Mutating a minibinder against a Photobacterium Ig domain protein

A tryptophan on a β-strand marked the site, alongside a phenylalanine and two tyrosines, with polar and charged residues around them. The target was a bacterial Ig domain-containing protein from Photobacterium, and the binder a 90-residue helical minibinder. All structures were computed, and each effect came from comparing modelled interfaces rather than from measurement.

Target sequence: MKKSILGIMLGVAAFSGTAMADLKLDVTPQKNGAWVIVEKAGMPQEGVQVSLHGQSYTTAENGRVFVYSTGEAARSVTIKATDNEGNSTSTKAFIPSNRS

Starting binder, the first baseline: SKEREAKRLIDEFIIESIQLVSTRSEELVDLVRDFAYKLRRSPLELSSIRKRLDSFLKKFGKEAKKEPALFKKIKSAVESFWKKIKKVLN

Predicted structure:
């Protein structure tokens, strides 16, 4: 009895989807940084690397992480997220003045 | 300058502390954030910094009673920072 392994492999590959949902960042600025929520298709993403000022932080089970930003004056910063599948996105956020 | 280097060490320590707690508890993250704010505003004097570190460890230990391995890591980070900041401000 001959096995047709090649046909099984081709069939599985043929119905793979193409585009995956992008990572979505929801940023809540705070003094000294920001809370970041990372979602994909409305689902919180644990283990996502979120970076600010070249420092990386890992999202918790609920998709949240705090990223630290120094500075006294109000400032615009870039926050980038990269998951373990190589998907990445970035956004700009406005961090308020630390003076008050 | 030694003030610039001290502030750099403070920021590195704060980043390390946040990274250690970020996947564990938002209460611990908030405790570290409050400590970071206060440490960043402390006079750059060894006695002031040590007092702030000791207060932080006391509060962290109470909040992290169920996380002894994490508390050990935080204590280690504190003492590593202390060694470095002593060299800069001495």

Predicted binding strength for the W82E variant seemed level with the baseline. Binder position 82 lay in helix 4, where neither tryptophan nor glutamate kept any lasting contact with the target, which probably explained why so drastic a swap mattered so little. The mutation was not kept.

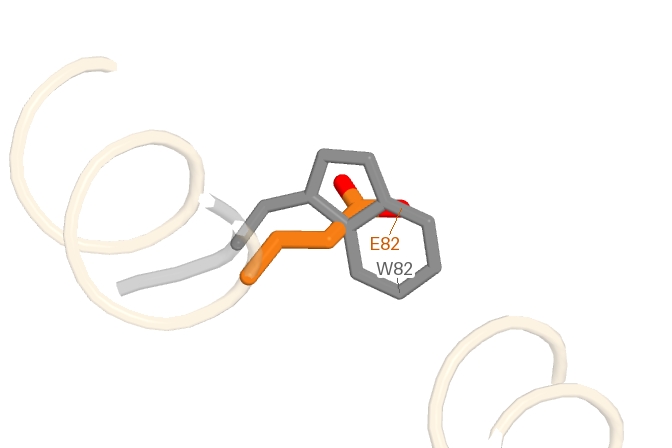
W82E, with no target residue near enough to draw; close-ups show the old side chain in gray, the new one in orange and target residues in blue. Only one of the repeated predictions is pictured each time, with dashes for its possible hydrogen bonds; the text counts only contacts that most of the models share.

Put simply, E26P made the binder stick far less tightly in the prediction. E26, in helix 2, had rested against target W35 and R64, with a salt bridge to R64 and a hydrogen bond to target N62. Proline could form neither bond and only grazed W35 and R64. Binder S22 also lost its hydrogen bond to the backbone of target T58. This baseline apparently depended on those polar links, and it stayed unchanged.

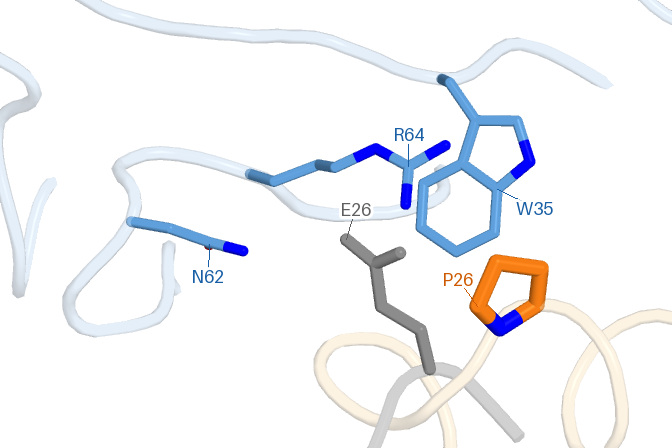
E26P with target W35, N62 and R64.

A quick pass on D30E suggested no real change in predicted binding. The longer acid in helix 2 formed a hydrogen bond to target W35, which aspartate had hardly reached, while binder R33 lost its hydrogen bond to target Q30. Gain and loss may have cancelled, and D30 was retained.

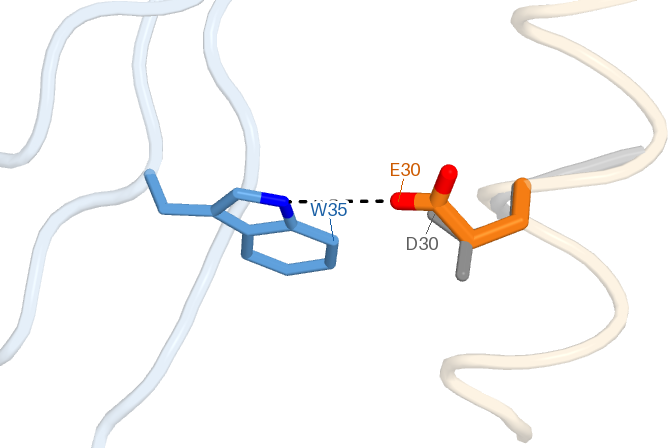
D30E beside target W35.

Computed binding strength for R33L+R40K came out higher than for the baseline. In helix 2, R33 had hydrogen-bonded to target Q30 and lain against Q30 and F66. Leucine settled on target F66 and Y68, aromatic rings well suited to a nonpolar partner. K40 hydrogen-bonded to target T70, which R40 had only brushed.

Elsewhere, binder S22 came against target F66 and made a backbone-to-backbone hydrogen bond with it, binder T23 met target A60, and binder D11 let go of target Y68 and T70. Neither mutation was tried alone, so the credit could not be divided. The pair became the baseline.

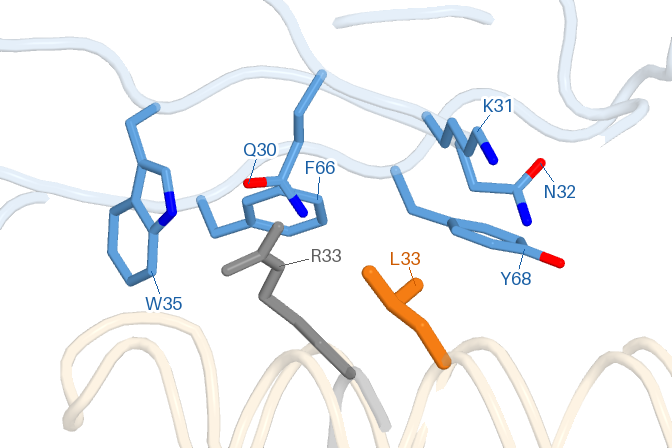
R33L among target Q30, W35, F66 and Y68.

In short, S25A was predicted to make the binder hold much less tightly. S25, in the loop between helices 1 and 2, had only skimmed target W35, and alanine made no stable contact. Although binder I15 gained contact with target Y57, binder Q19, S22 and K40 lost their hydrogen bonds to target S56, F66 and T70, respectively. The serine may have shaped the turn that positioned both helices, and it was kept.

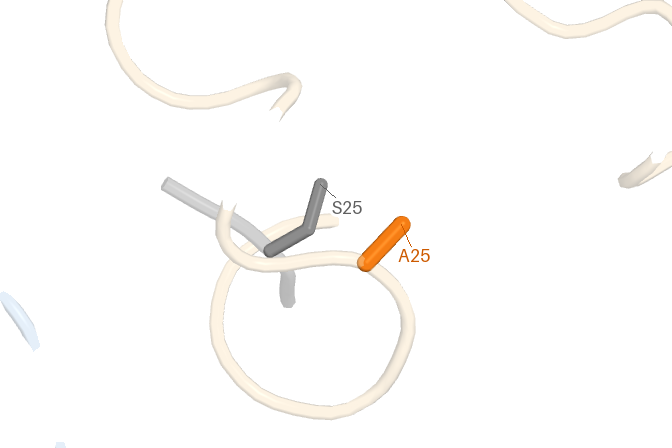
S25A, with no target residue close enough to show.

A quick pass on E26P, now on top of R33L+R40K, indicated that it helped modelled binding. Proline kept the contact with target W35 but gave up the salt bridge to target R64, and binder K40 lost its hydrogen bond to target T70. Proline suits the start of a helix, and its ring can lie against tryptophan. Earlier it had scarcely reached W35, so R33L+R40K had perhaps seated the binder in a way that allowed this fit. E26P was carried forward.

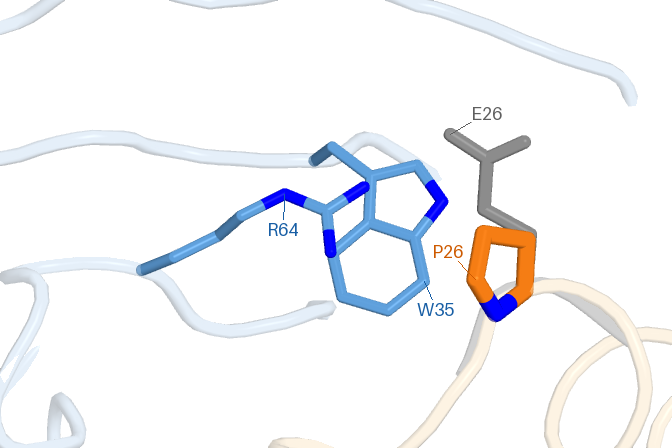
E26P with target W35 and R64.

Predicted binding strength for L33F fell far below the baseline. Leucine had fitted against target F66 and Y68, whereas the phenylalanine variant could not be placed reliably on the target. The larger, rigid ring may have been too bulky, even among aromatic neighbours. L33 stayed.

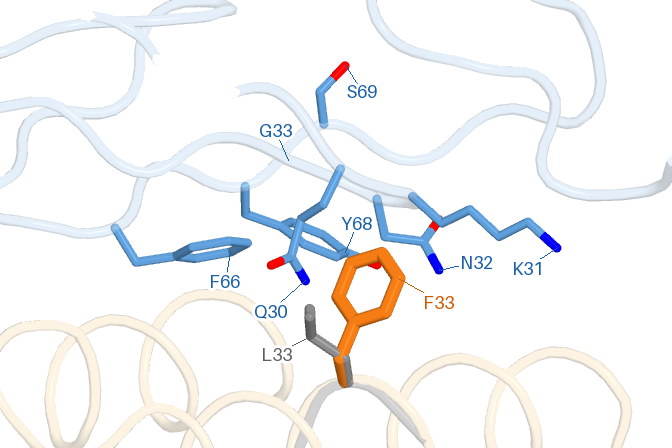
L33F laid onto the earlier design's pose, near target Q30, N32, F66 and Y68.

Put simply, D30E left the current baseline sticking about as before in the prediction. Aspartate now hydrogen-bonded to target Q30, and glutamate did the same, so the extra length seemed to add nothing. The mutation was not adopted.

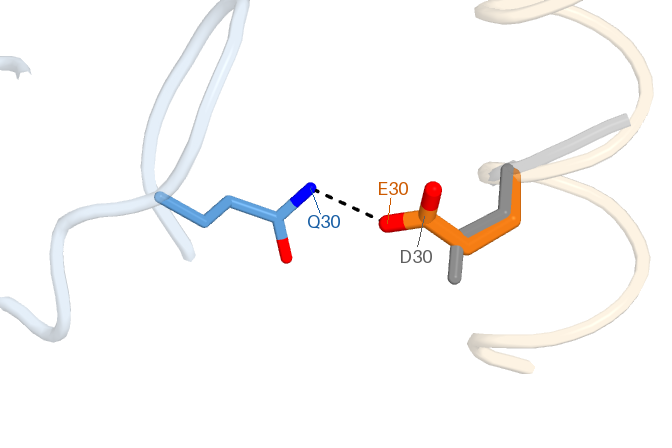
D30E beside target Q30.

A quick pass on Q19D pointed to a large loss of predicted binding. In helix 1, Q19 had leaned on target Y57 and hydrogen-bonded to the backbone of target S56. With aspartate, no dependable bound arrangement emerged. A short, charged side chain was probably a poor partner for the tyrosine ring, and the baseline stood.

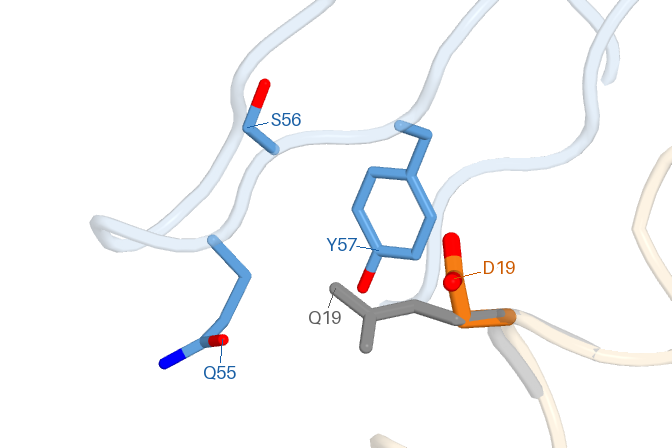
Q19D laid onto the earlier design's pose, with target Q55, S56 and Y57.

Binding strength for T23Y+D30L was computed to be far lower than for the baseline. Loop residue T23 had sat against target A60, and D30 had bonded to target Q30, but the variant's position on the target was uncertain. Tyrosine may have crowded the loop, and a leucine side chain cannot hydrogen-bond. Either or both could have been responsible, and neither was kept.

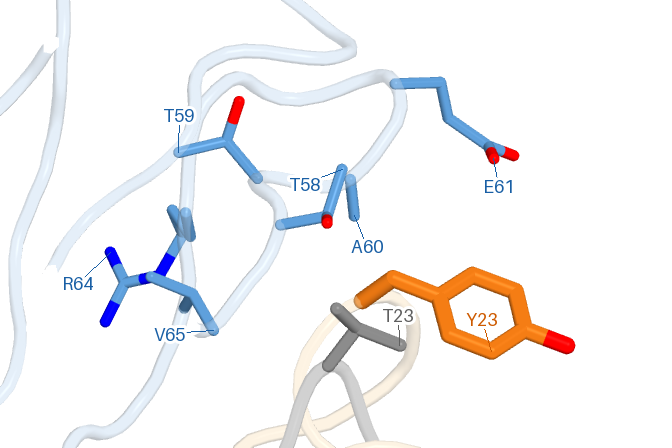
T23Y near target T58, A60, R64 and V65.

In plain terms, L33M was expected to make the binder stick much less tightly. Leucine's fit on target F66 and Y68 gave way to a complex too uncertain to interpret. Methionine is also nonpolar, but longer and more flexible, which suggested that leucine's compact, branched shape mattered. L33 was retained.

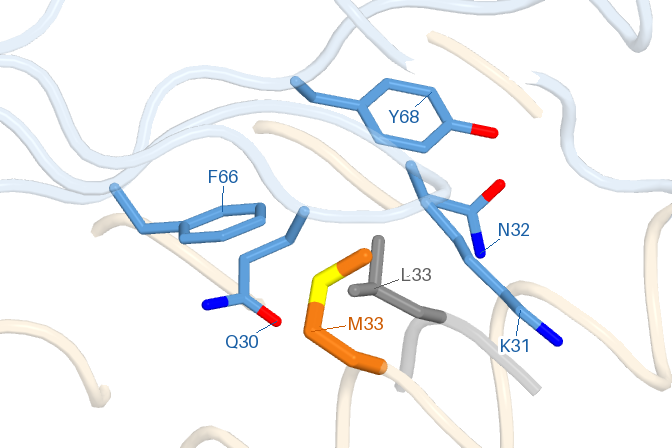
L33M among target Q30, N32, F66 and Y68.

On a quick pass, R24L seemed to hurt predicted binding. Arginine in this loop position had only fleeting contact with target W35, and leucine had equally faint contact with W35 and target R64. The contacts did not explain the decline, and the mutation was dropped.

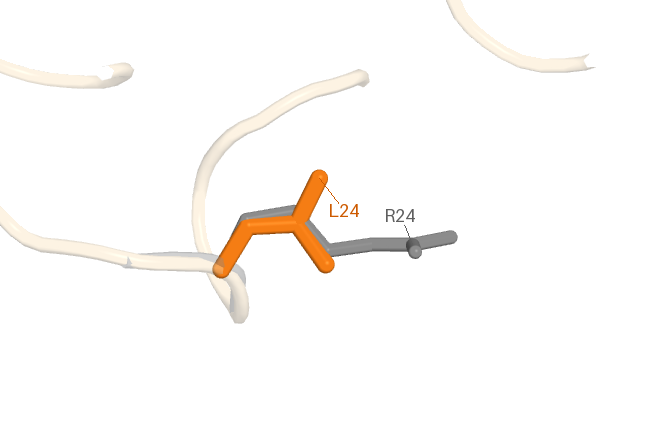
R24L, with no target residue within drawing distance.

Modelled binding strength for Q19L rose above the baseline. Leucine stayed against target Y57 while giving up the hydrogen bond to the backbone of target S56. Together with Q19D, this suggested that nonpolar cover for the tyrosine was worth more here than a polar bond. Q19L joined the baseline.

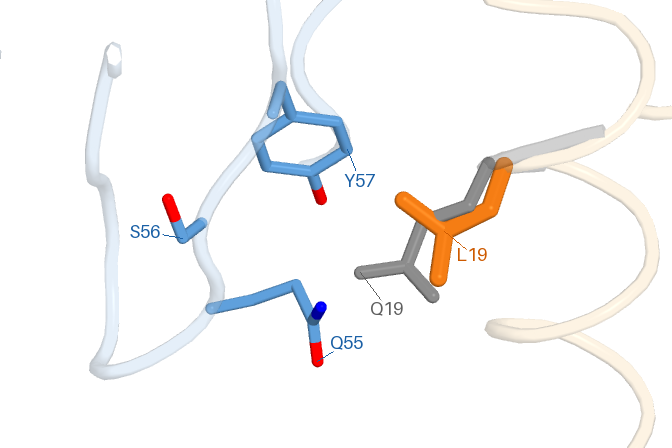
Q19L with target Q55, S56 and Y57.

Put simply, S22A+L33R greatly loosened the binder's predicted grip. S22, in helix 1, had lain against target F66 and bonded to its backbone, while L33 had contacted target N32, F66 and Y68. The variant found no convincing placement. Arginine brought charge back to the aromatic patch and alanine removed a hydroxyl, but their effects could not be separated. Both were discarded.

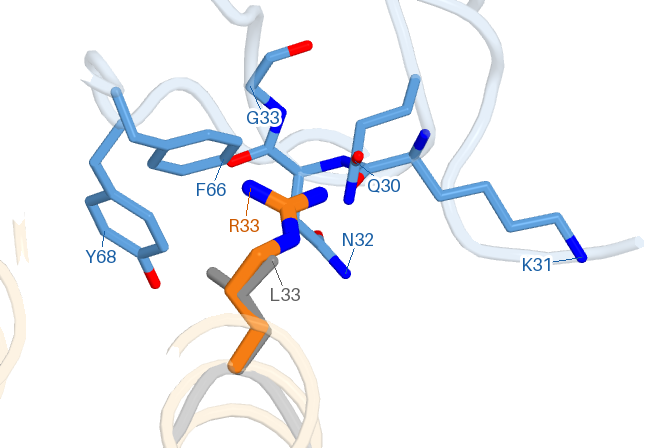
L33R laid onto the earlier design's pose, near target Q30, N32, F66 and Y68.

A quick pass on D30E, this time with L19 present, showed a steep fall in computed binding. The hydrogen bond to target Q30 disappeared, glutamate found no stable partner, and the binder moved on the target. Binder S22 lost its backbone bond to target F66, P26 left target W35, and L33 left target N32. A new hydrogen bond from binder D11 to target Y68 and contact between binder I18 and target Y57 did not compensate.

Only Q19L distinguished this baseline from the previous one that tolerated D30E. Without the glutamine's bond to target S56, the binder was perhaps more easily displaced by the longer acid. D30 stayed.

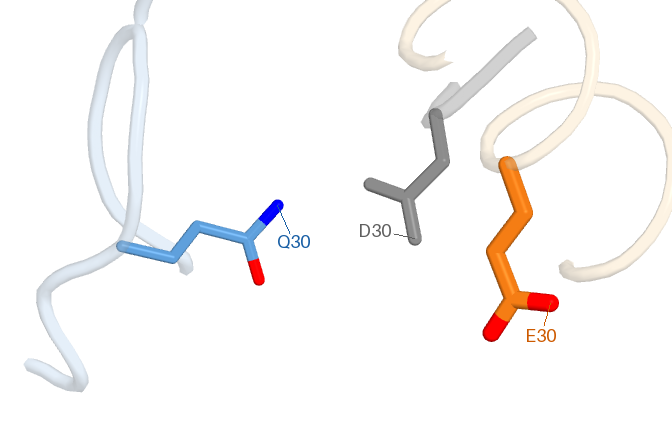
D30E with target Q30.

Predicted binding strength for S22D+L33D was far below the baseline. S22 had sat on target F66, and L33 on target N32, F66 and Y68, but the variant gave no trustworthy complex. Burying carboxylates against aromatic rings was probably costly, though the share of each mutation was unknown. Neither was kept.

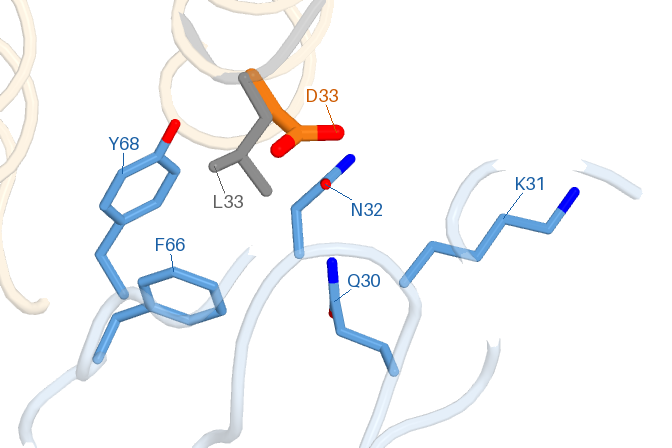
L33D laid onto the earlier design's pose, near target Q30, N32, F66 and Y68.

The best design carried Q19L+E26P+R33L+R40K. It was predicted to bind far better than the start, and its interface was modelled with confidence.

Final binder: SKEREAKRLIDEFIIESILLVSTRSPELVDLVLDFAYKLKRSPLELSSIRKRLDSFLKKFGKEAKKEPALFKKIKSAVESFWKKIKKVLN

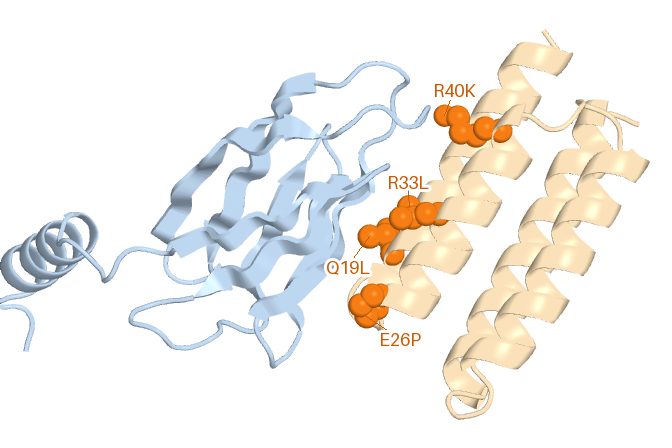
The whole final complex, with the target pale blue, the binder pale orange and side chains that differ from the start as orange spheres.

Overall, the predictions favored compact nonpolar side chains over the target's aromatic residues. From binder helix 1, I14, I15 and I18 covered target Y68, and L19 covered target Y57. From helix 2, P26 and V29 met target W35, V29 and L33 met target F66, and L33 also reached target Y68. Proline was favored only once R33L+R40K was present. Around this core, the favored design had a small serine at 22 bonded backbone to backbone with target F66, a short aspartate at 30 bonded to target Q30, T23 against target A60 and V65, and Y37 against target N98.

The predictions disfavored phenylalanine or methionine at binder position 33, aspartate at 19, and glutamate at 30 once L19 was in place. Charge at 33 also looked unfavorable, though it was changed only alongside other mutations. They also favored leaving binder loop residues R24 and S25 alone, despite how little either touched the target.